# Tuning a minibinder against a PaaI family thioesterase

The target is a PaaI family thioesterase from Alphaproteobacteria.

Target sequence: MLPDASDDLDALNAFLHRSPLHRWLDCRILACDRSAGTVTVHLPDREELHRGEDGAVAHGGVVAALVDIAAHAALHAGLGRGIPTIDMRVDYLRPAVLPLTATATVVRSGANLGSADVVVAGEDGRVAAQGRAVFFTRPPAG

Starting binder: HSSADDAADQAYNRRLLAILDRMFDALEPYQTPEERRQVAELKERARPANIPPGVDTDSLLEQMVDVIFPIAERIGFFRQ

This is the structural model for those sequences.
């Protein structure tokens, strides 16, 4: 019997939360569609993530971390293992007002390299940032 | 899947070729003589002058990783 969607999200989030940083950020996968190769990751508002004193605008480094996390999660959902990042690009388009949602879509899932595109948006649905991360997907030698 | 998306993907692949080329340089002290020969061949194929516009570089990228990964793994670069 296949697990229902909530059991699958629980397993994906259990893996995500093995990272102390991800637990501290309190980020969470809200949706996964393996046929489309997409995941959606939520990042709640916290004062420690703000770039300054101009409201809940996320620090640019936090946005970059979210791009990496979401891209990794999208590839992990299909691969079932952790993979190292080798390159990342982030285009900052608008102030990223927390809370944020990152939607990552797998672009490549090859034997040695995988990549995913990420779109980051605030509650208004407007794109605040977009990026791509690339990973070595080759499993380590045993 | 559009022509514009394909062009953007190929442009990004050219960026990845440059990154992997720099990784070869960084890994040079750890290469065996056979790996040095393989790296030299791959670096020549990856030169921008040797890659016409619109050529799919996925196979070349995969081959470069096939050489990079064992070297990087041997020196502990990917331990997590």
């Amino acid at each position: 019997m296949l697990p229902d969607a909530s059991d699958d999200l629980d397993a994906l989030n259990a893996f995500l939360h093995r990272s102390p940083l991800h637990r501290w950020l309190d980020c969470r996968i809200l949706a996964c569609d393996r046929s489309a190769g997409t995941v959606t990751v939520h990042l709640p508002d916290r004062e420690e993530l703000h770039r300054g004193e101009d409201g809940a605008v996320a620090h640019g480094g936090v946005v970059a971390a979210l791009v990496d996390i979401a891209a990794h999660a999208a590839l992990h959902a299909g691969l079932g293992r952790g993979i190292p990042t080798i390159d990342m690009r982030v285009d900052y388009l608008r102030p990223a007002v927390l809370p944020l949602t990152a939607t990552a879509t797998v672009v490549r899932s090859g034997a040695n390299l995988g990549s995913a595109d990420v779109v980051v948006a605030g509650e208004d649905g407007r794109v605040a940032a977009q990026g791509r991360a690339v990973f070595f997907t080759r499993p380590p030698a045993g | 899947h559009s022509s514009a998306d394909d062009a953007a993907d190929q442009a990004y692949n050219r960026r990845l070729l440059a990154i992997l080329d720099r990784m070869f340089d960084a890994l040079e002290p750890y290469q065996t003589p056979e790996e040095r020969r393989q790296v030299a061949e791959l670096k020549e194929r990856a030169r921008p002058a040797n890659i016409p516009p619109g050529v799919d570089t996925d196979s070349l990228l995969e081959q470069m990783v096939d050489v990079i990964f064992p070297i990087a793994e041997r020196i502990g670069f990917f331990r997590q």

Every structure and every effect on binding here is a computational prediction, not a measurement.

## Leu16Met/Glu62Lys/Gln63Glu

With Leu16Met/Glu62Lys/Gln63Glu installed, the design is predicted to bind better, and it becomes the running best. On the binder's first helix, the flexible Met16 keeps leucine's contact with target Val134 and also reaches Leu113. On its third helix, Lys62 gives up hydrogen bonds to target Asn112 and sits near the like-charged Arg138, while position 63 stays unengaged. The pose shifts too, pairing binder Asp9 with target Arg108, so no single change can claim the gain.

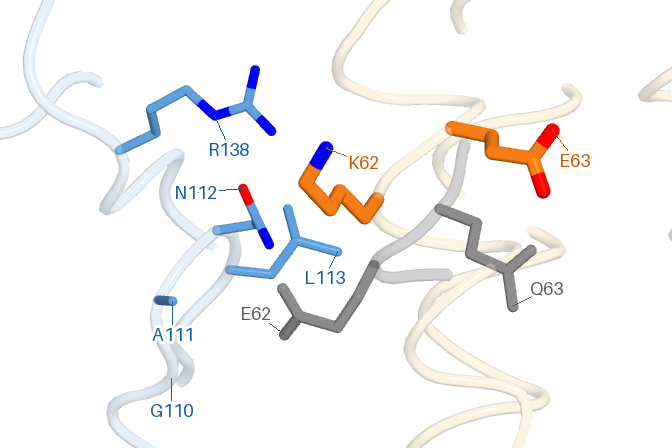
Glu62Lys/Gln63Glu near target Asn112, Leu113 and Arg138, with old side chains gray, new ones orange and target residues blue. These views use one predicted model apiece and draw its polar contacts as dashes; the text follows the consensus of the predictions, so the two can differ.

## Arg15Asp/Phe78Ser

Computationally, Arg15Asp/Phe78Ser compares favorably with the running best, and both mutations carry forward. Binder Arg15 pressed against the likewise positive target Arg132, which Asp15 only grazes. In the binder's tail loop, Ser78 keeps target Pro84 but loses Phe136. Relief from repulsion plausibly outweighs the lost packing.

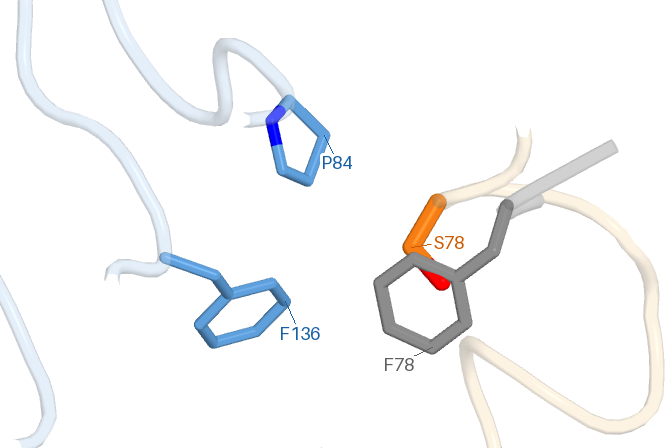
Phe78Ser beside target Pro84 and Phe136.

## Met16His/Leu20Gln

Introducing Met16His/Leu20Gln sharply lowers predicted affinity, and the variant is dropped. Binder Met16 rested on target Leu113 and Val134, with its neighbor Leu20 at the edge of that patch. The variant cannot be placed reliably, but polar side chains probably suit this greasy surface poorly.

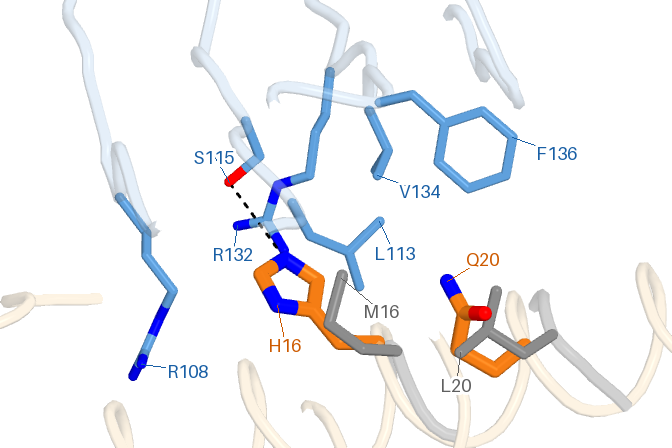
Met16His/Leu20Gln with target Leu113, Val134 and Phe136.

## Met16Leu/Phe69Leu/Glu73Asp

Met16Leu/Phe69Leu/Glu73Asp is predicted to reduce affinity greatly. In the running best, binder Phe69 lies across target Phe136, Arg138, Pro139 and Pro140, and binder Glu73 hydrogen-bonds to the backbone of target Ala141. Smaller side chains may fall short here and at position 16, though no trustworthy pose emerges to confirm it.

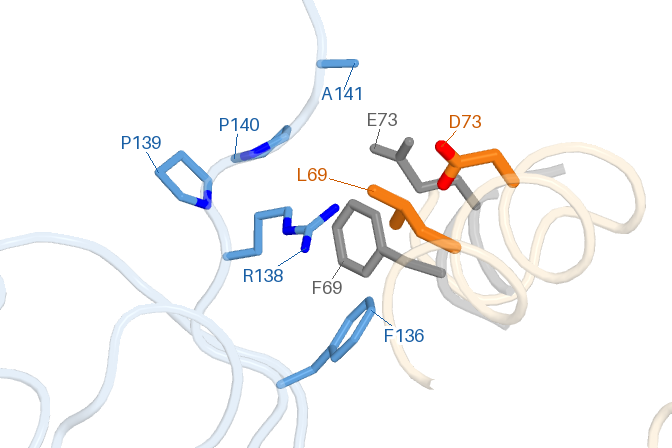
Phe69Leu/Glu73Asp with target Phe136 and the Arg138 to Ala141 loop.

## Met16Leu/Lys62Glu/Ser78Phe

Met16Leu/Lys62Glu/Ser78Phe restores starting residues and is expected to bind far more loosely than the running best. Binder Phe78 regains target Phe136, but Leu16 loses target Leu113, and Glu62 only brushes target Asn112 without rebuilding its old hydrogen bonds. Putting a residue back need not bring its contacts back.

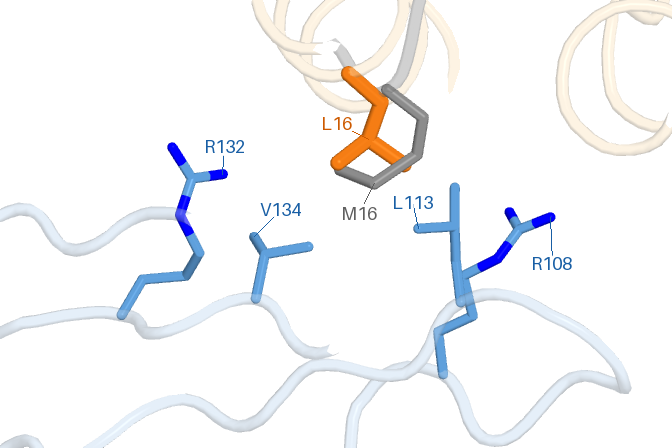
Met16Leu near target Leu113 and Val134.

## Phe77Met/Gln80Val

With Phe77Met/Gln80Val in its tail, the binder is predicted to be about equivalent, so the running best stands. Met77 keeps target Ile86 but loses Phe136. Val80 exchanges a hydrogen bond to the backbone of target Ile83 for packing along Gly82 to Pro84. The trades appear to cancel.

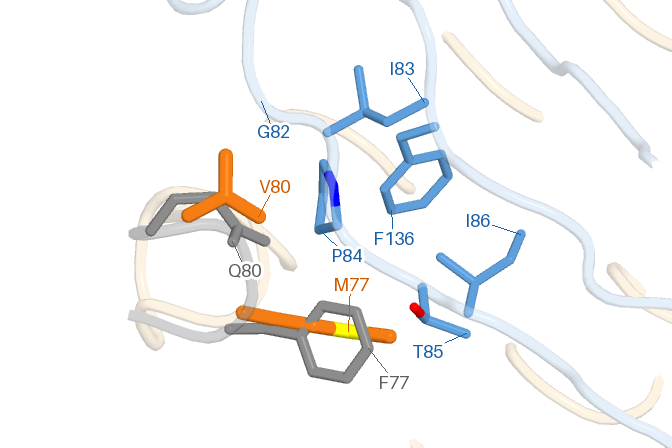
Phe77Met/Gln80Val beside target Gly82 to Ile86 and Phe136.

## Tyr12Phe/Ile19Ala/Arg22Glu

In the computation, Tyr12Phe/Ile19Ala/Arg22Glu fares far worse than the running best. Along the binder's first helix, Tyr12 leaned on target Arg108, Ile19 covered target Ile86, Asp87 and Val134, and Arg22 formed a salt bridge with that same Asp87. The new pose is uncertain, but alanine probably leaves a gap and glutamate may repel the aspartate.

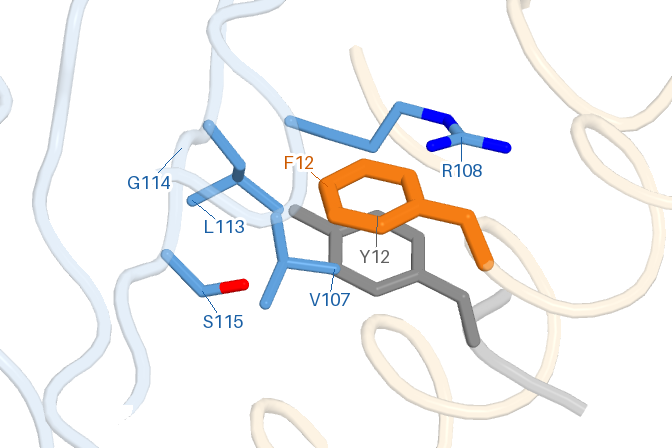
Tyr12Phe with target Val107, Arg108 and Leu113.

## Phe69Tyr/Phe77Met

Introducing Phe69Tyr/Phe77Met lowers modelled affinity. Binder Tyr69 holds target Phe136 and Arg138 but loses Pro139 and Pro140. Binder Met77 merely skims target Pro84 and Phe136, where phenylalanine sat firmly against Ile86 and Phe136. Methionine was tolerated alongside Val80, so thinning the packing at both sites may be the problem.

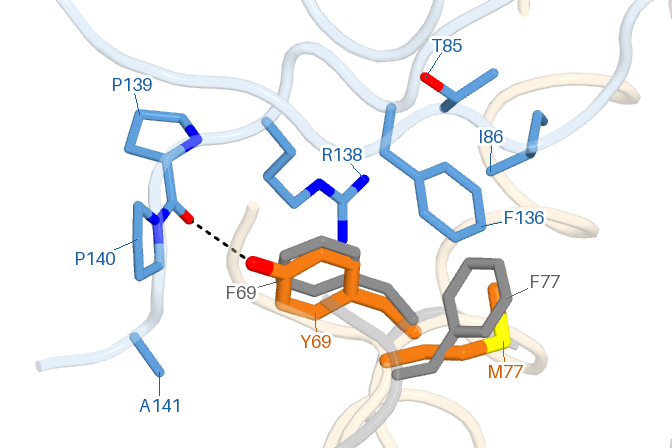
Phe69Tyr/Phe77Met near target Ile86, Phe136 and Arg138.

## Val55Phe/Phe69Tyr/Ser78Phe

Val55Phe/Phe69Tyr/Ser78Phe is predicted to enhance affinity and becomes the running best. This time binder Tyr69 adds a hydrogen bond to the backbone of target Arg138, and binder Phe78 spans target Pro84 and Phe136. Position 55, in a binder loop, makes no lasting target contact either way. Tyrosine's value seems to depend on its company, which here includes rings at both 77 and 78.

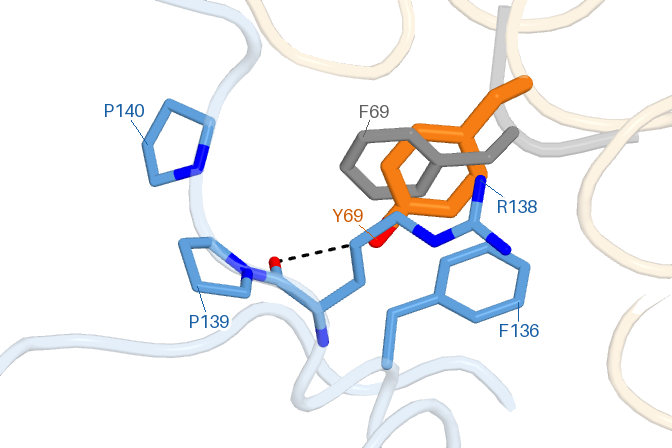
Phe69Tyr beside target Phe136, Arg138, Pro139 and Pro140.

## Asp9Glu/Asp15Arg/Tyr69Gln

With Asp9Glu/Asp15Arg/Tyr69Gln installed, the predicted result is an inferior binder. Its aspartates formed salt bridges with target Arg108 and Arg132; now Glu9 hardly reaches the former, and Arg15 brings like charge to the latter. Binder Gln69 hydrogen-bonds to target Arg138 and the Pro139 backbone, apparently too little compensation.

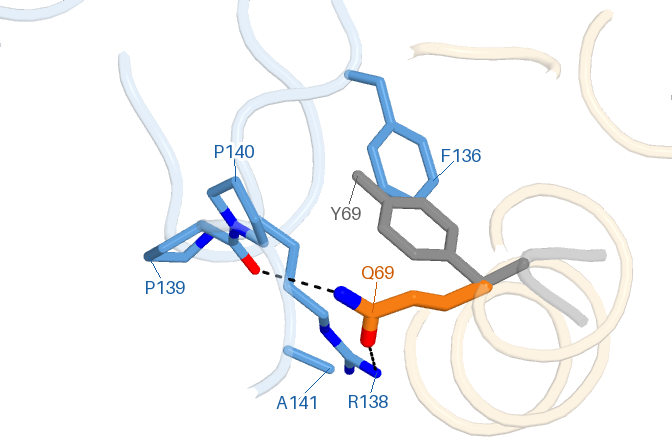
Tyr69Gln near target Phe136, Arg138 and Pro139.

## Tyr12Asp/Met16Glu/Lys62Asp

Computationally, the Tyr12Asp/Met16Glu/Lys62Asp variant binds much less well than the running best. Binder Glu16 and Asp62 gain hydrogen bonds to target Ser115 and Asn112. However, position 16 no longer covers target Leu113 and Val134, Asp12 surrenders tyrosine's packing, and binder Asp9 loses its salt bridge. Even among so many target arginines, acids seem poor substitutes for nonpolar contact.

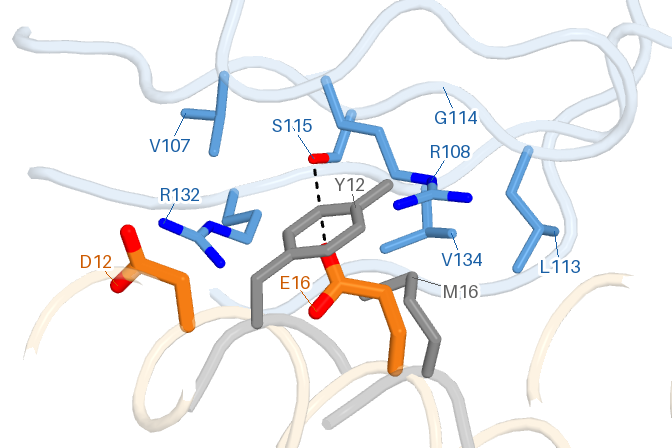
Tyr12Asp/Met16Glu near target Val107, Arg108, Leu113, Ser115 and Val134.

## Leu61Pro/Phe78Thr

Introducing Leu61Pro/Phe78Thr cuts predicted affinity steeply. Binder Pro61 loses leucine's contact with target Leu113, while Thr78 keeps target Phe136 but lets go of Pro84. Proline cannot donate a backbone hydrogen bond, so it may also unsettle the third helix.

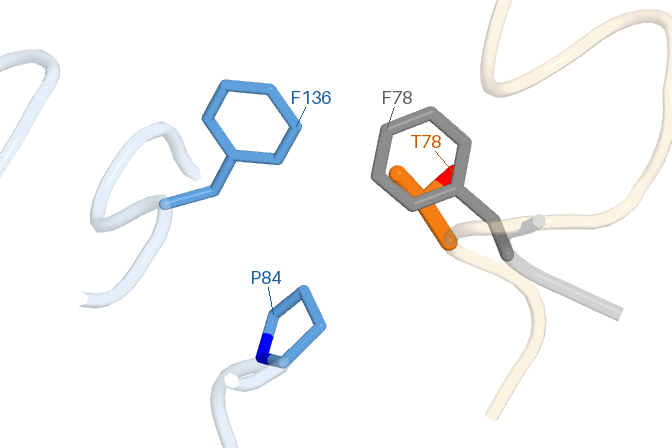
Phe78Thr beside target Pro84 and Phe136.

## Arg22Lys/Met23Arg

Arg22Lys/Met23Arg is predicted to reduce affinity relative to the running best. Binder Lys22 keeps the positive charge yet loses the salt bridge to target Asp87, perhaps for lack of arginine's reach. Binder Arg23 touches target Ile86 and Phe136 as methionine did, but probably pays for bringing charge to a nonpolar spot.

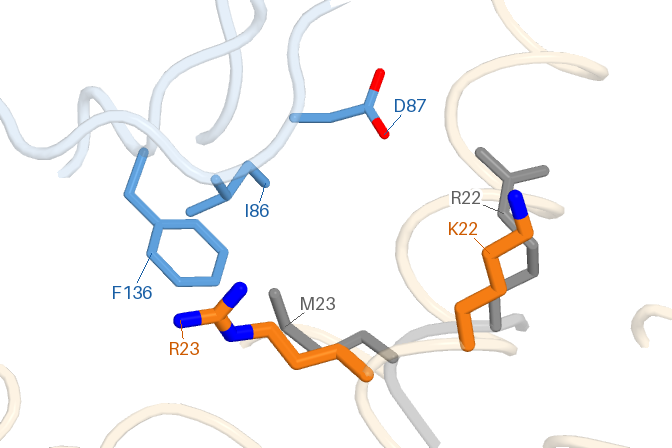
Arg22Lys/Met23Arg near target Ile86, Asp87 and Phe136.

## Val65Gln/Tyr69Gln

Val65Gln/Tyr69Gln is expected to give a much looser binder. Position 65 moves from target Arg138 to Asn112 and Phe136, hydrogen-bonding to the asparagine's backbone. Binder Gln69 only grazes target Phe136 and Arg138, and Phe77 loses its grip as well. Both variants with glutamine at 69 fall behind, suggesting that a ring matters there.

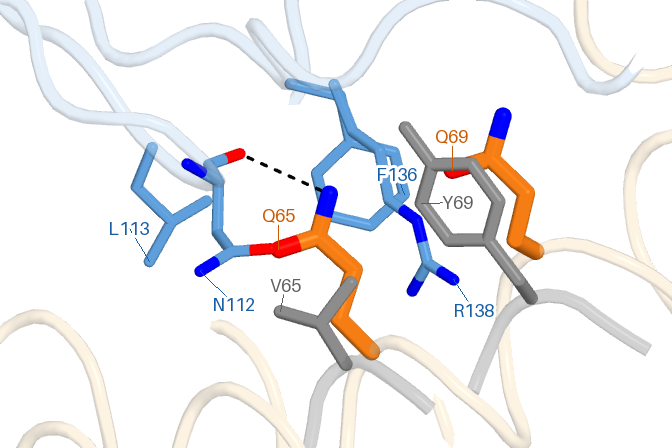
Val65Gln/Tyr69Gln near target Asn112, Phe136 and Arg138.

## Lys62Arg/Asp66Phe/Tyr69Phe

With Lys62Arg/Asp66Phe/Tyr69Phe, the binder is predicted to be far inferior. Arg62 leaves target Asn112, Phe66 forfeits the salt bridge to target Arg138, and Phe69 keeps its packing without the hydrogen bond. Since phenylalanine served at 69 in earlier running bests, the missing salt bridge is a likely contributor.

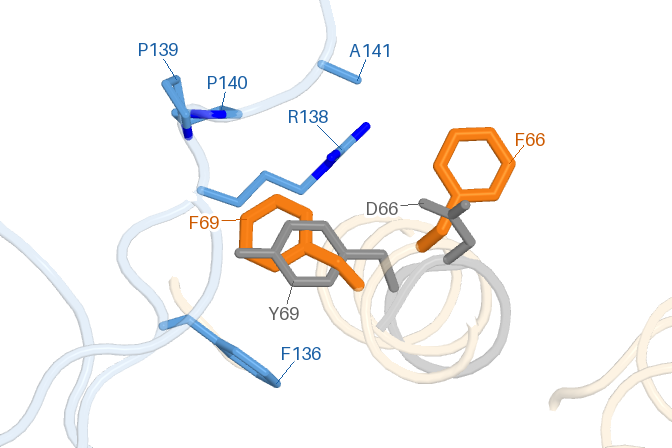
Asp66Phe/Tyr69Phe near target Phe136 and Arg138.

## Ala72Leu/Glu73Asp

Computationally, Ala72Leu/Glu73Asp binds better than the running best, and it is kept. Neither of these third-helix positions held a steady contact just beforehand. Now the larger Leu72 reaches target Phe136, and Asp73 rests on target Ala141. Binder Phe78 also moves toward that alanine, leaving target Pro84 and Phe136. Added nonpolar packing is a plausible explanation, though the mutations are not separated.

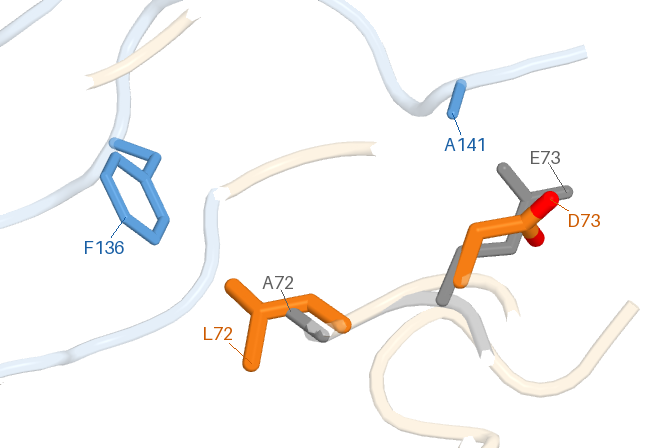
Ala72Leu/Glu73Asp beside target Phe136 and Ala141.

## What this target wants from a binder

That last variant is the best overall, with a confidently modelled interface and far better predicted binding than the start. It carries Arg15Asp/Leu16Met/Val55Phe/Glu62Lys/Gln63Glu/Phe69Tyr/Ala72Leu/Glu73Asp.

Final binder: HSSADDAADQAYNRDMLAILDRMFDALEPYQTPEERRQVAELKERARPANIPPGFDTDSLLKEMVDVIYPILDRIGFFRQ

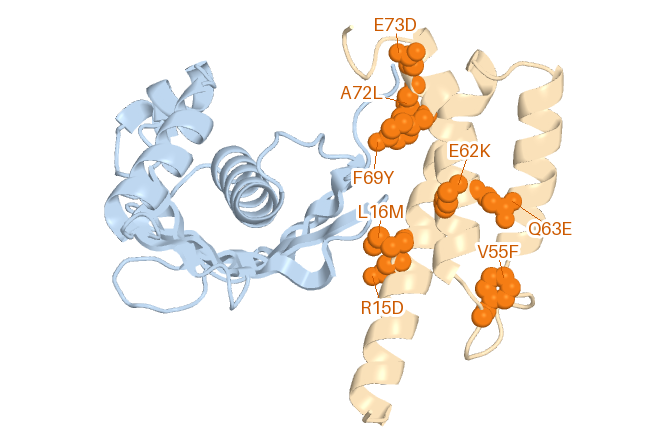
The final complex, with the target pale blue, the binder pale orange and side chains that differ from the start as orange spheres.

Because mutations came in groups, the preferences at each position are inferences. The predictions favor a broad nonpolar face against the target's strands. Binder Met16, Ile19, Leu20 and Leu61 together cover target Leu113 and Val134, with Tyr12 lying on target Val107 and Arg108. Binder Met23, Val65, Ile68, Tyr69, Leu72 and Phe77 surround target Phe136. Position 69 does best as an aromatic, with tyrosine favored when it reaches the backbone of target Arg138.

Around that core, the predictions favor well-placed opposite charges: binder Asp9, Asp15 and Asp66 against target Arg108, Arg132 and Arg138, respectively, and binder Arg22 against target Asp87. The match need not be perfect, since binder Lys62 remains near target Arg138.

They disfavor polar or undersized residues in the core, proline in the third helix, and broken salt bridges, even through swaps that preserve charge. On this surface, new hydrogen bonds repeatedly fail to make up for lost packing and charge pairing.